# Reading a Helical Binder on TIFAB: What Each Side Chain Does

## The surface the binder covers

The target is TRAF-interacting protein with FHA domain-containing protein B, from a monotreme. The binder, a three-helix miniprotein of 91 residues, covers a surface with three distinct characters: a greasy helix near the target's C-terminus, a polar and flexible loop, and a patch of strand residues beside the N-terminal segment. Structures and binding outcomes alike are computer predictions here, and no experiment has confirmed any of them.

Target sequence: MEKSVTILQIYLHHPQQDSGIFRDIPQCLHHDDTNLLFGRGHDAHLKFRLPGISRQHMCLEPYLEKGNVSLGFCLKILSKNSKVWVNGFSLKYLQQVPLTDVSQIMFAGIQMVIHIEAAFPGKSLLATFISAAHL

Starting design: MSEEQRRLLREGKDLARRADEVSERYRRDNPANTDEPAYIAYLRELVSLLRRLKRVIKIYASRFKSPSMERLYRQVRAIYRMAKKELERLE

Backbone model:
Amino acid sequence: MEKSVTILQIYLHHPQQDSGIFRDIPQCLHHDDTNLLFGRGHDAHLKFRLPGISRQHMCLEPYLEKGNVSLGFCLKILSKNSKVWVNGFSLKYLQQVPLTDVSQIMFAGIQMVIHIEAAFPGKSLLATFISAAHL
Amino acid sequence: MSEEQRRLLREGKDLARRADEVSERYRRDNPANTDEPAYIAYLRELVSLLRRLKRVIKIYASRFKSPSMERLYRQVRAIYRMAKKELERLE
């Protein structure tokens, strides 16, 4: 019995995506609450066969925010020689950064925007329940 | 509103309130967030409450065809899975 759970909406854009070899870059992806490895290697969950992509390039990893009833994601950089920008900040090999509800990531000429659907910004779980039940 | 609907809402509100209280208590009692035994005890309580809450929400969403409760179910389930995974890592 399979359930599709969308926690992340991932939008990808390459300036040349409408022509040549770049047409196969997916424009929108839905991802659940598991690790997502980006890379050129066979073990990557999201594969890119483009210049400047490492076999294991970067990974999205979910985490529980300590002491809060909320889910976050962090981006961990696995590529030694390629720059990854998150919300305008350049990250180095093995650095990791928590994502916000909407994050912009730049890597290997790709523009990526990630929306986190499981965030409860500024709300308690009780308040969220009451709102969802229309009480 | 049917009696079943009222009962599910009361139970769901109670469970959601209790999950908030457990989290607030942990934060108040452990501001440095460095006491691993306290964190494990917190996770055990949270996992138990979230398991029950997600079940109540799923029943409600399915029975009364509520898209907003279906979305909440998915959000609570994701948090539950992560809390359970973290607890398993630490135990």

On the target's helix, Leu125, Leu126, Phe129 and Ala132 face the binder. The loop offers Lys66, Gly67 and Asn68. The strand patch includes Pro62, Tyr63, Leu64 and Leu71. The binder's helix 1 lies along the target's helix and reaches the loop, helix 2 touches both, and helix 3 runs from the target's helix to the strands.

Each mutant is compared with the reference, meaning the best design so far. At first, that is the starting design.

## From the strand patch to the glycine loop

Binder residues Met82 and Ala78 sit on helix 3, near the target's strands. How does making M82I and A78L together change predicted binding?

Result: it leaves predicted binding about as it is, and the reference stays. Met82 packs against target Pro62, Tyr63, Leu64 and Leu71, and Ile82 keeps all four. Ala78 touches Asp33, and Leu78 adds Leu71. Elsewhere, binder Leu53 loses Leu125. One nonpolar side chain probably replaces another here without much consequence.

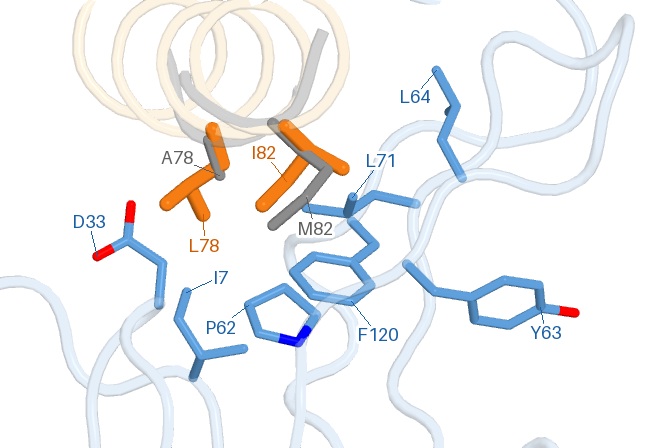
Close-up of M82I and A78L beside target residues Ile7, Asp33, Pro62, Tyr63, Leu64, Leu71 and Phe120, with the old side chains gray, the new ones orange and the target's residues blue. Throughout, dashed lines are the polar contacts of just the one model drawn; only those that persist from model to model count as bonds in the text.

Binder Arg17, on helix 1, lies over target Leu126. Does the R17F mutant retain less predicted affinity for the target than the reference?

Result: no, it is expected to retain about the same, so the reference stays. Arg17 packs against Leu126, and so does Phe17. Both side chains are large enough to cover the leucine, which may be why losing the charge and gaining a ring makes little difference.

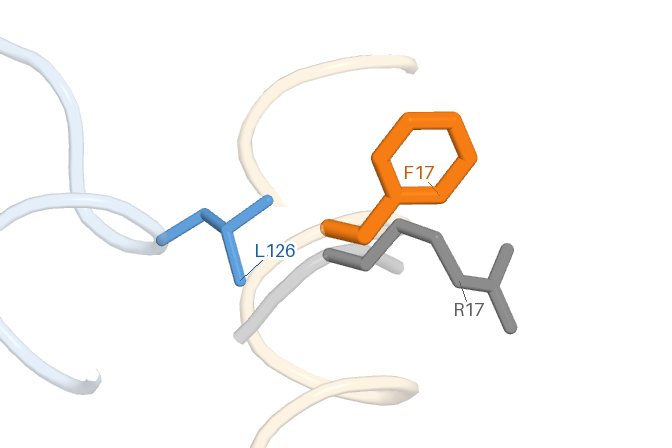
Close-up of R17F with target residue Leu126.

Now the loop. Binder Tyr26, on helix 1, meets target Gly67, while Arg77, on helix 3, has no lasting contact. With Y26L and R77V made together, is predicted binding stronger or weaker?

Result: weaker, by prediction, and the reference is kept. Leu26 only grazes Gly67, and Val77 touches nothing steadily, like Arg77 before it. Nearby, binder Arg27 loses its hydrogen bonds to Asn68 and to the backbone of Gly67, and Asn33 lets go of Lys66. The smaller, nonaromatic Leu26 may cover the glycine poorly, but the two changes are not separated.

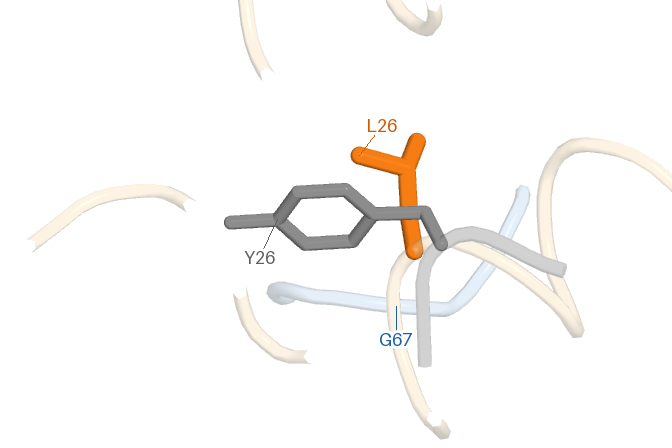
Close-up of Y26L with target residue Gly67.

## Along helix 1 and the edge of helix 3

Binder Ser68 opens helix 3 beside the end of the target's helix. How would you characterise the predicted binding of S68E?

Result: essentially unchanged, so the reference stays. Ser68 packs against target Ala132, hydrogen-bonds to its backbone, and hydrogen-bonds to His134. Glu68 gives up both bonds but still packs on Ala132 and now on His134 as well. The longer side chain's added contact perhaps offsets the lost bonds.

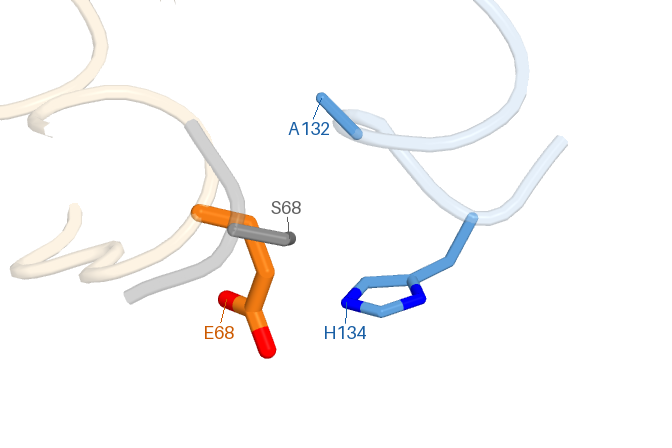
Close-up of S68E with target residues Ala132 and His134.

Binder Asp20, on helix 1, caps the start of the target's helix; Leu43, on helix 2, lies at the fringe near Leu64. How do D20N and L43D together change predicted binding?

Result: they leave it roughly level, and the reference stays. Asp20 hydrogen-bonds to target Ser124 and to the backbone of Leu125 and Leu126. Asn20 keeps the bonds to Ser124 and Leu125 but loses the one to Leu126. Asp43 has no steady contact, and Leu43 had only a marginal one. Asparagine is similar in size and also polar, which probably preserves most of this bonding.

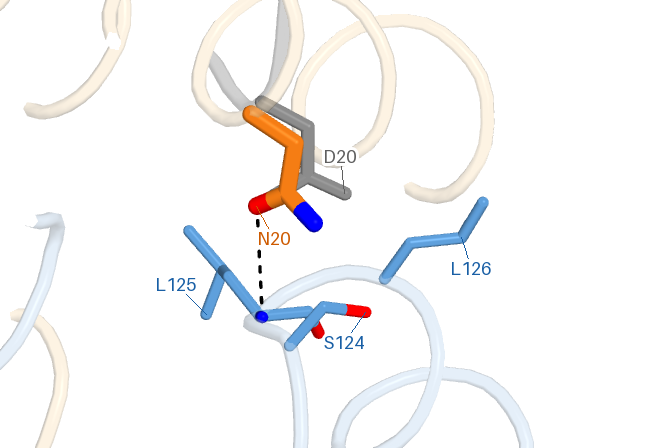
Close-up of D20N with target residues Ser124, Leu125 and Leu126.

Binder Lys13 lies across the greasy helix, and Tyr26 again faces the loop. Does the mutant carrying K13W and Y26R retain less predicted affinity than the reference?

Result: yes, it is predicted to retain less, and the reference stays. Lys13 packs against target Leu126, Phe129 and Leu135; Trp13 keeps Leu126, gains Ile130 and loses the other two. Arg26 merely skims Lys66 and Gly67. Binder Tyr39 and Tyr42 also lose their loop contacts, to Lys66 and Gly67 respectively. Placing positive Arg26 near positive Lys66 may be unfavorable, though Trp13 could equally share the blame.

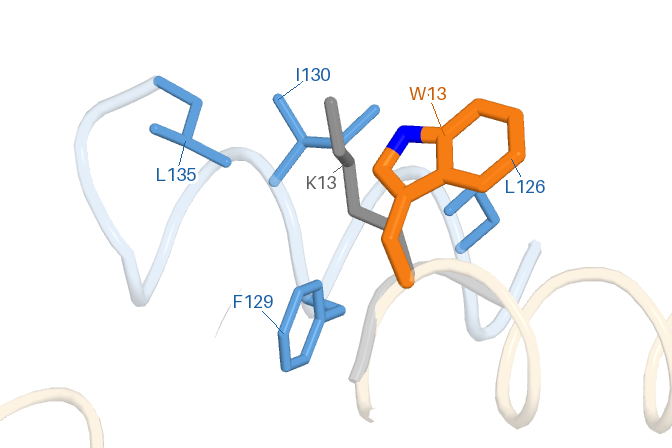
Close-up of K13W with target residues Leu126, Phe129, Ile130 and Leu135.

Suppose position 13 shrinks instead, and Ser68 is altered at the same time: K13A with S68N. Is predicted binding stronger or weaker?

Result: neither; it comes out about equal, and the reference stays. Ala13 retains only Phe129 of the three residues Lys13 touches. Asn68 keeps its packing on Ala132 and its hydrogen bond to His134, but not the bond to the backbone of Ala132. Some of these contacts appear dispensable in the model, at least in this combination.

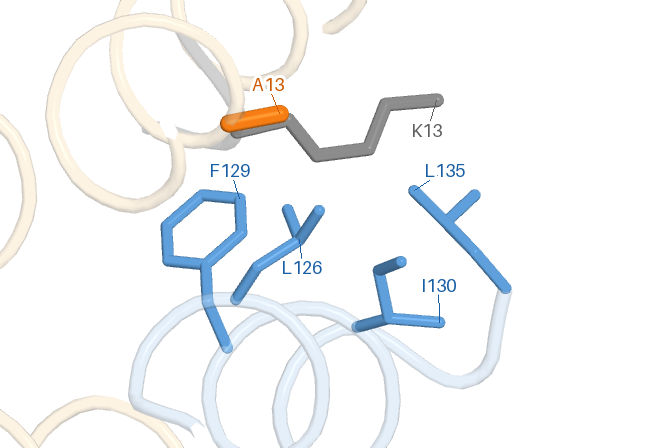
Close-up of K13A with target residues Leu126, Phe129, Ile130 and Leu135.

One turn along helix 1, binder Ala16 rests against target Leu125 and Leu126. How would you characterise the predicted binding of A16Y?

Result: severely impaired, by prediction, and the reference stays. The model no longer places this mutant on the target with any certainty, so there are no new contacts to interpret. Tyrosine is far bulkier than alanine, and the likeliest reading is that the space against the two leucines cannot hold it.

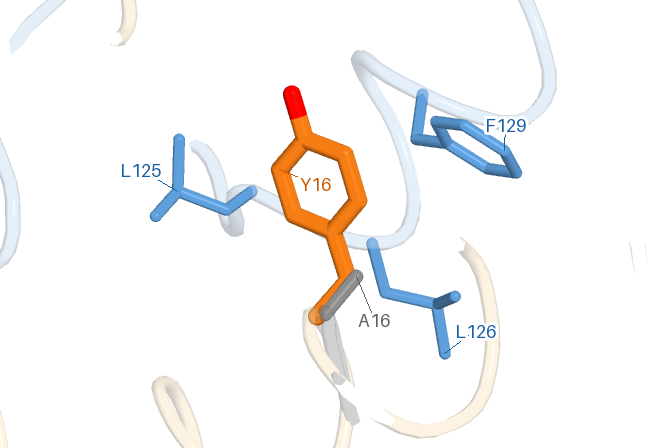
Close-up of A16Y with target residues Leu125, Leu126 and Phe129.

Return to helix 3, where binder Tyr73 and Arg77 lie near the target's N-terminal segment without a steady hold on it. How does combining Y73H with R77L change predicted binding?

Result: hardly at all, and the reference stays. His73 comes within glancing distance of target Glu2, and Leu77 packs against it. Meanwhile, binder Arg74 ends up close to Lys3, which has the same charge. Nonpolar leucine is a poor chemical match for a charged glutamate, which may explain why the new contact brings no predicted gain.

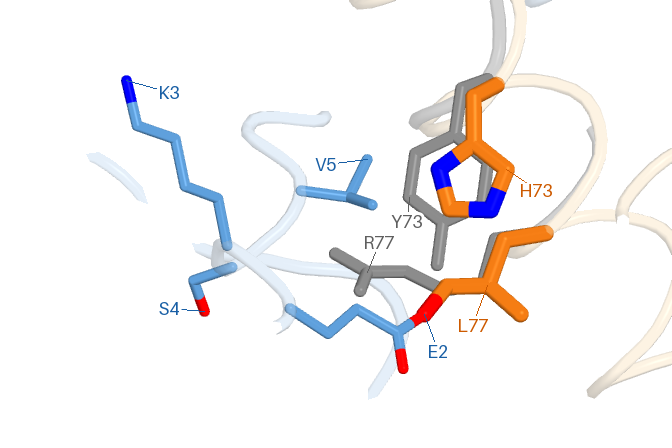
Close-up of R77L and Y73H with target residues Glu2, Lys3, Ser4 and Val5.

What if position 77 reverses its charge? Does the R77E mutant retain less predicted affinity than the reference?

Result: no, it is modelled as retaining about the same, and the reference stays. Neither Arg77 nor Glu77 holds a steady contact with the target. A side chain that is not engaged probably has little influence, whatever its charge.

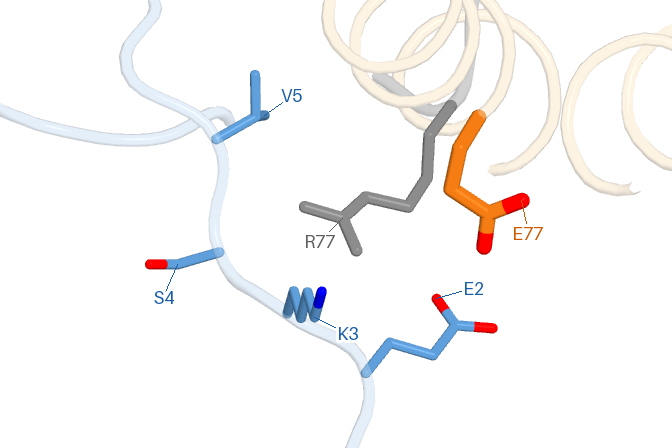
Close-up of R77E with target residues Glu2, Lys3, Ser4 and Val5.

Near the start of helix 1, binder Leu9 packs against the far end of the target's helix. Is the predicted binding of L9F stronger or weaker?

Result: neither; the prediction is a near tie, and the reference stays. Leu9 touches target Phe129 and Leu135, whereas Phe9 touches Phe129, Ile130 and Ala133. Binder Ser68 swaps its hydrogen bond to His134 for packing on Leu135. Both side chains are nonpolar and suit this greasy surface, so the exchange seems to balance.

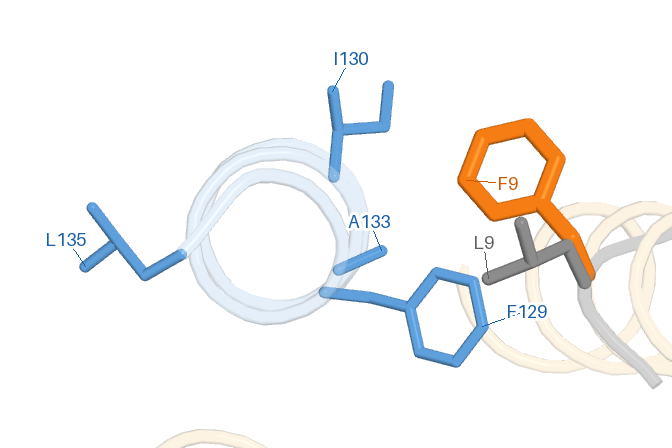
Close-up of L9F with target residues Phe129, Ile130, Ala133 and Leu135.

## Helix 2, the connecting loop and the greasy core

Binder Ile57, on helix 2, packs on target Phe129, while Val22, on helix 1, has no steady target contact. How would you characterise the predicted binding when V22I and I57L are made together?

Result: improved, by prediction, and this mutant becomes the new reference, carrying both changes forward. Leu57 still packs on Phe129, and Ile22 still touches nothing steadily. The gains lie elsewhere: binder Ser23 hydrogen-bonds to the backbone of Gly67, Arg77 to the backbone of Lys3, and Ile79 reaches Leu71. The contacts at the two changed positions do not explain the improvement, and the credit cannot be divided.

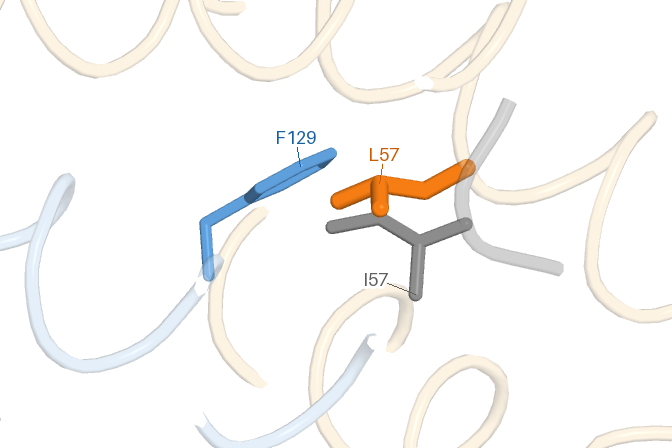
Close-up of I57L with target residue Phe129.

In this new reference, binder Arg27 holds the loop and Leu72, on helix 3, sits deep in the greasy contact. How do R27Q and L72F together change predicted binding?

Result: they erode it, by prediction, so the reference stays. Gln27 keeps its packing on Gly67 and the bond to that residue's backbone, but loses the hydrogen bond to Asn68. Phe72 keeps target Phe120, Thr128, Phe129 and Ala132 and adds Leu125. Yet binder Leu53 loses Leu125 and Phe129, and Ala16 loses Leu126. The larger ring may crowd its neighbours, though the lost bond at position 27 could matter too.

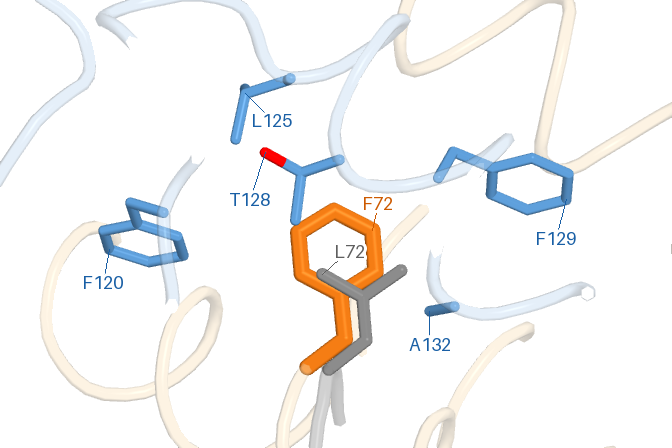
Close-up of L72F with target residues Phe120, Leu125, Thr128, Phe129 and Ala132.

Binder Ala83, late in helix 3, lies just within range of target Leu64. Does the A83I mutant retain less predicted affinity than the reference?

Result: yes, it is expected to retain less, and the reference stays. Ile83 now packs properly on Leu64, and binder Leu46 gains Val69, while Ser23 loses its bond to the backbone of Gly67. More greasy contact accompanies a poorer prediction, so the contacts do not account for this result convincingly.

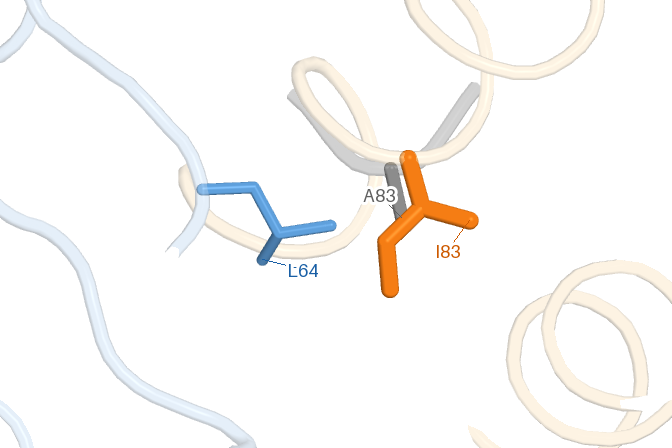
Close-up of A83I with target residue Leu64.

Binder Asn33 sits in the loop between helices 1 and 2, packed against target Lys66. With N33G, is predicted binding stronger or weaker?

Result: stronger, by prediction, and N33G joins the reference. Gly33 has no side chain to pack, but its own backbone now hydrogen-bonds to Lys66. Binder Tyr73 also gains a hydrogen bond to Glu2. The Ser23 bond to Gly67 disappears here too, so its loss need not be costly. Without a side chain in the way, the binder's backbone can probably come closer to the lysine.

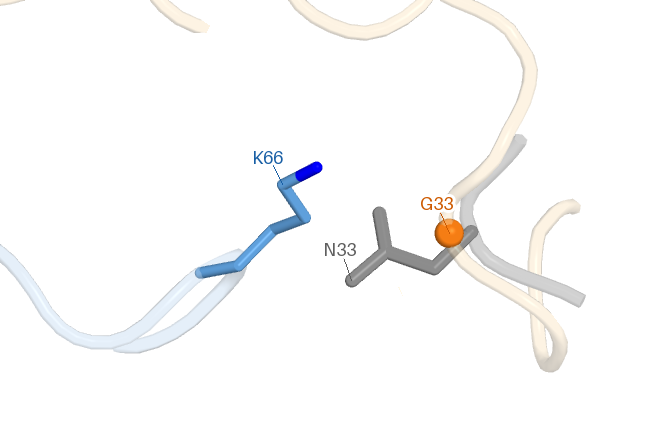
Close-up of N33G with target residue Lys66.

Binder Leu53, on helix 2, packs against target Leu125 and Phe129, and Ser23 skirts Gly67 and Val69. How would you characterise the predicted binding of S23E with L53A?

Result: severely impaired, by prediction, and the reference stays. The model finds no dependable placement for this mutant, so its contacts cannot be read. Alanine offers much less nonpolar surface than leucine, a plausible cause, but S23E comes along with it and cannot be cleared.

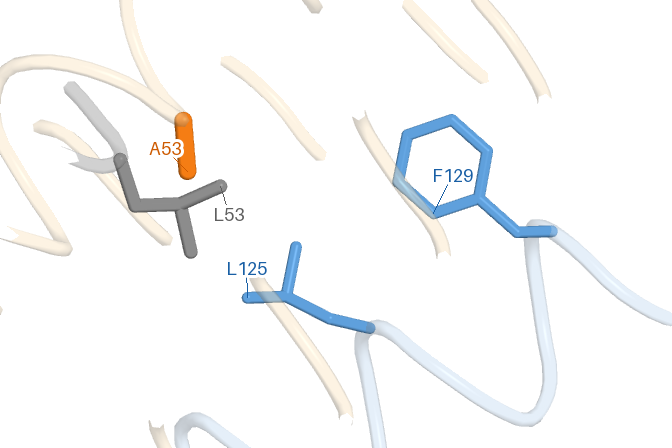
Close-up of L53A with target residues Leu125 and Phe129.

Phe at position 9 returns, now paired with a change on helix 3, where binder Gln75 packs on target Phe120 and hydrogen-bonds to the backbone of Ala119. How do L9F and Q75M together change predicted binding?

Result: they boost it, by prediction, and both changes enter the reference. Phe9 keeps Phe129 and adds Ala133. Met75 gives up the hydrogen bond but packs on Ile7, Ala119 and Phe120. A nonpolar side chain probably suits this pocket better than glutamine. L9F alone is neutral in the earlier reference, which hints at a role for Met75 without proving it.

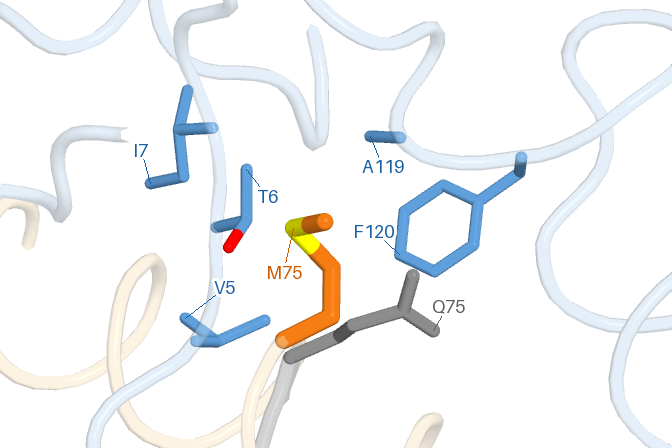
Close-up of Q75M with target residues Val5, Thr6, Ile7, Ala119 and Phe120.

The reference now stands as the overall best. It carries L9F, V22I, N33G, I57L and Q75M, and is predicted to bind far better than the starting design.

Best design: MSEEQRRLFREGKDLARRADEISERYRRDNPAGTDEPAYIAYLRELVSLLRRLKRVLKIYASRFKSPSMERLYRMVRAIYRMAKKELERLE

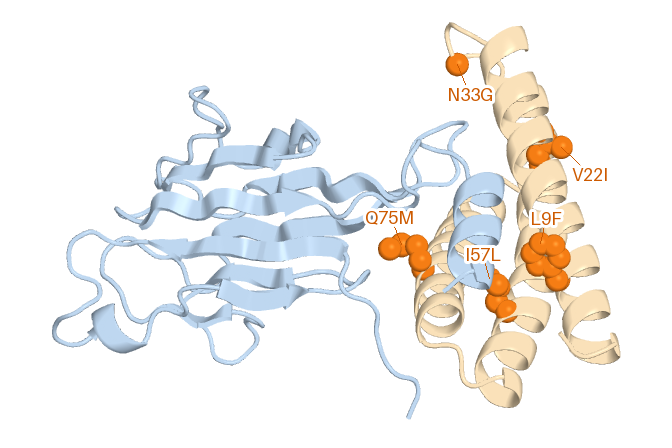
The whole final complex, with the target pale blue, the binder pale orange and the side chains that differ from the start shown as orange spheres.

## What this target wants from a binder

The predictions favor a nonpolar seam against the target's Leu125, Leu126 and Phe129. Binder positions 9, 53, 57, 69 and 72 supply it. Leucine and phenylalanine both serve at 9, and leucine is the safer choice at 53 and 72, though the changes tested there came with partners. Position 16 calls for a small residue; tyrosine there is the clearest thing to avoid. Position 13 is more forgiving, since alanine is tolerated alongside S68N.

At the head of that helix, position 20 wants a polar side chain that can hydrogen-bond, and aspartate or asparagine will do. Position 68 accepts serine, glutamate or asparagine.

At the Lys66 to Asn68 loop, the predictions favor keeping Tyr26 and Arg27, with Tyr39 and Tyr42 alongside. Replacing Tyr26 accompanies a loss both times, but never alone. Glycine at 33 is favored on its own evidence.

Toward the strands, methionine or isoleucine fits at 82, and alanine or leucine at 78. Methionine at 75 looks promising, while isoleucine at 83 is best avoided. Near the N-terminal segment, Arg77 and Arg81 form salt bridges with Glu2 in the final model, yet changes at 77 cost little in the starting design, so the value of that charge remains open.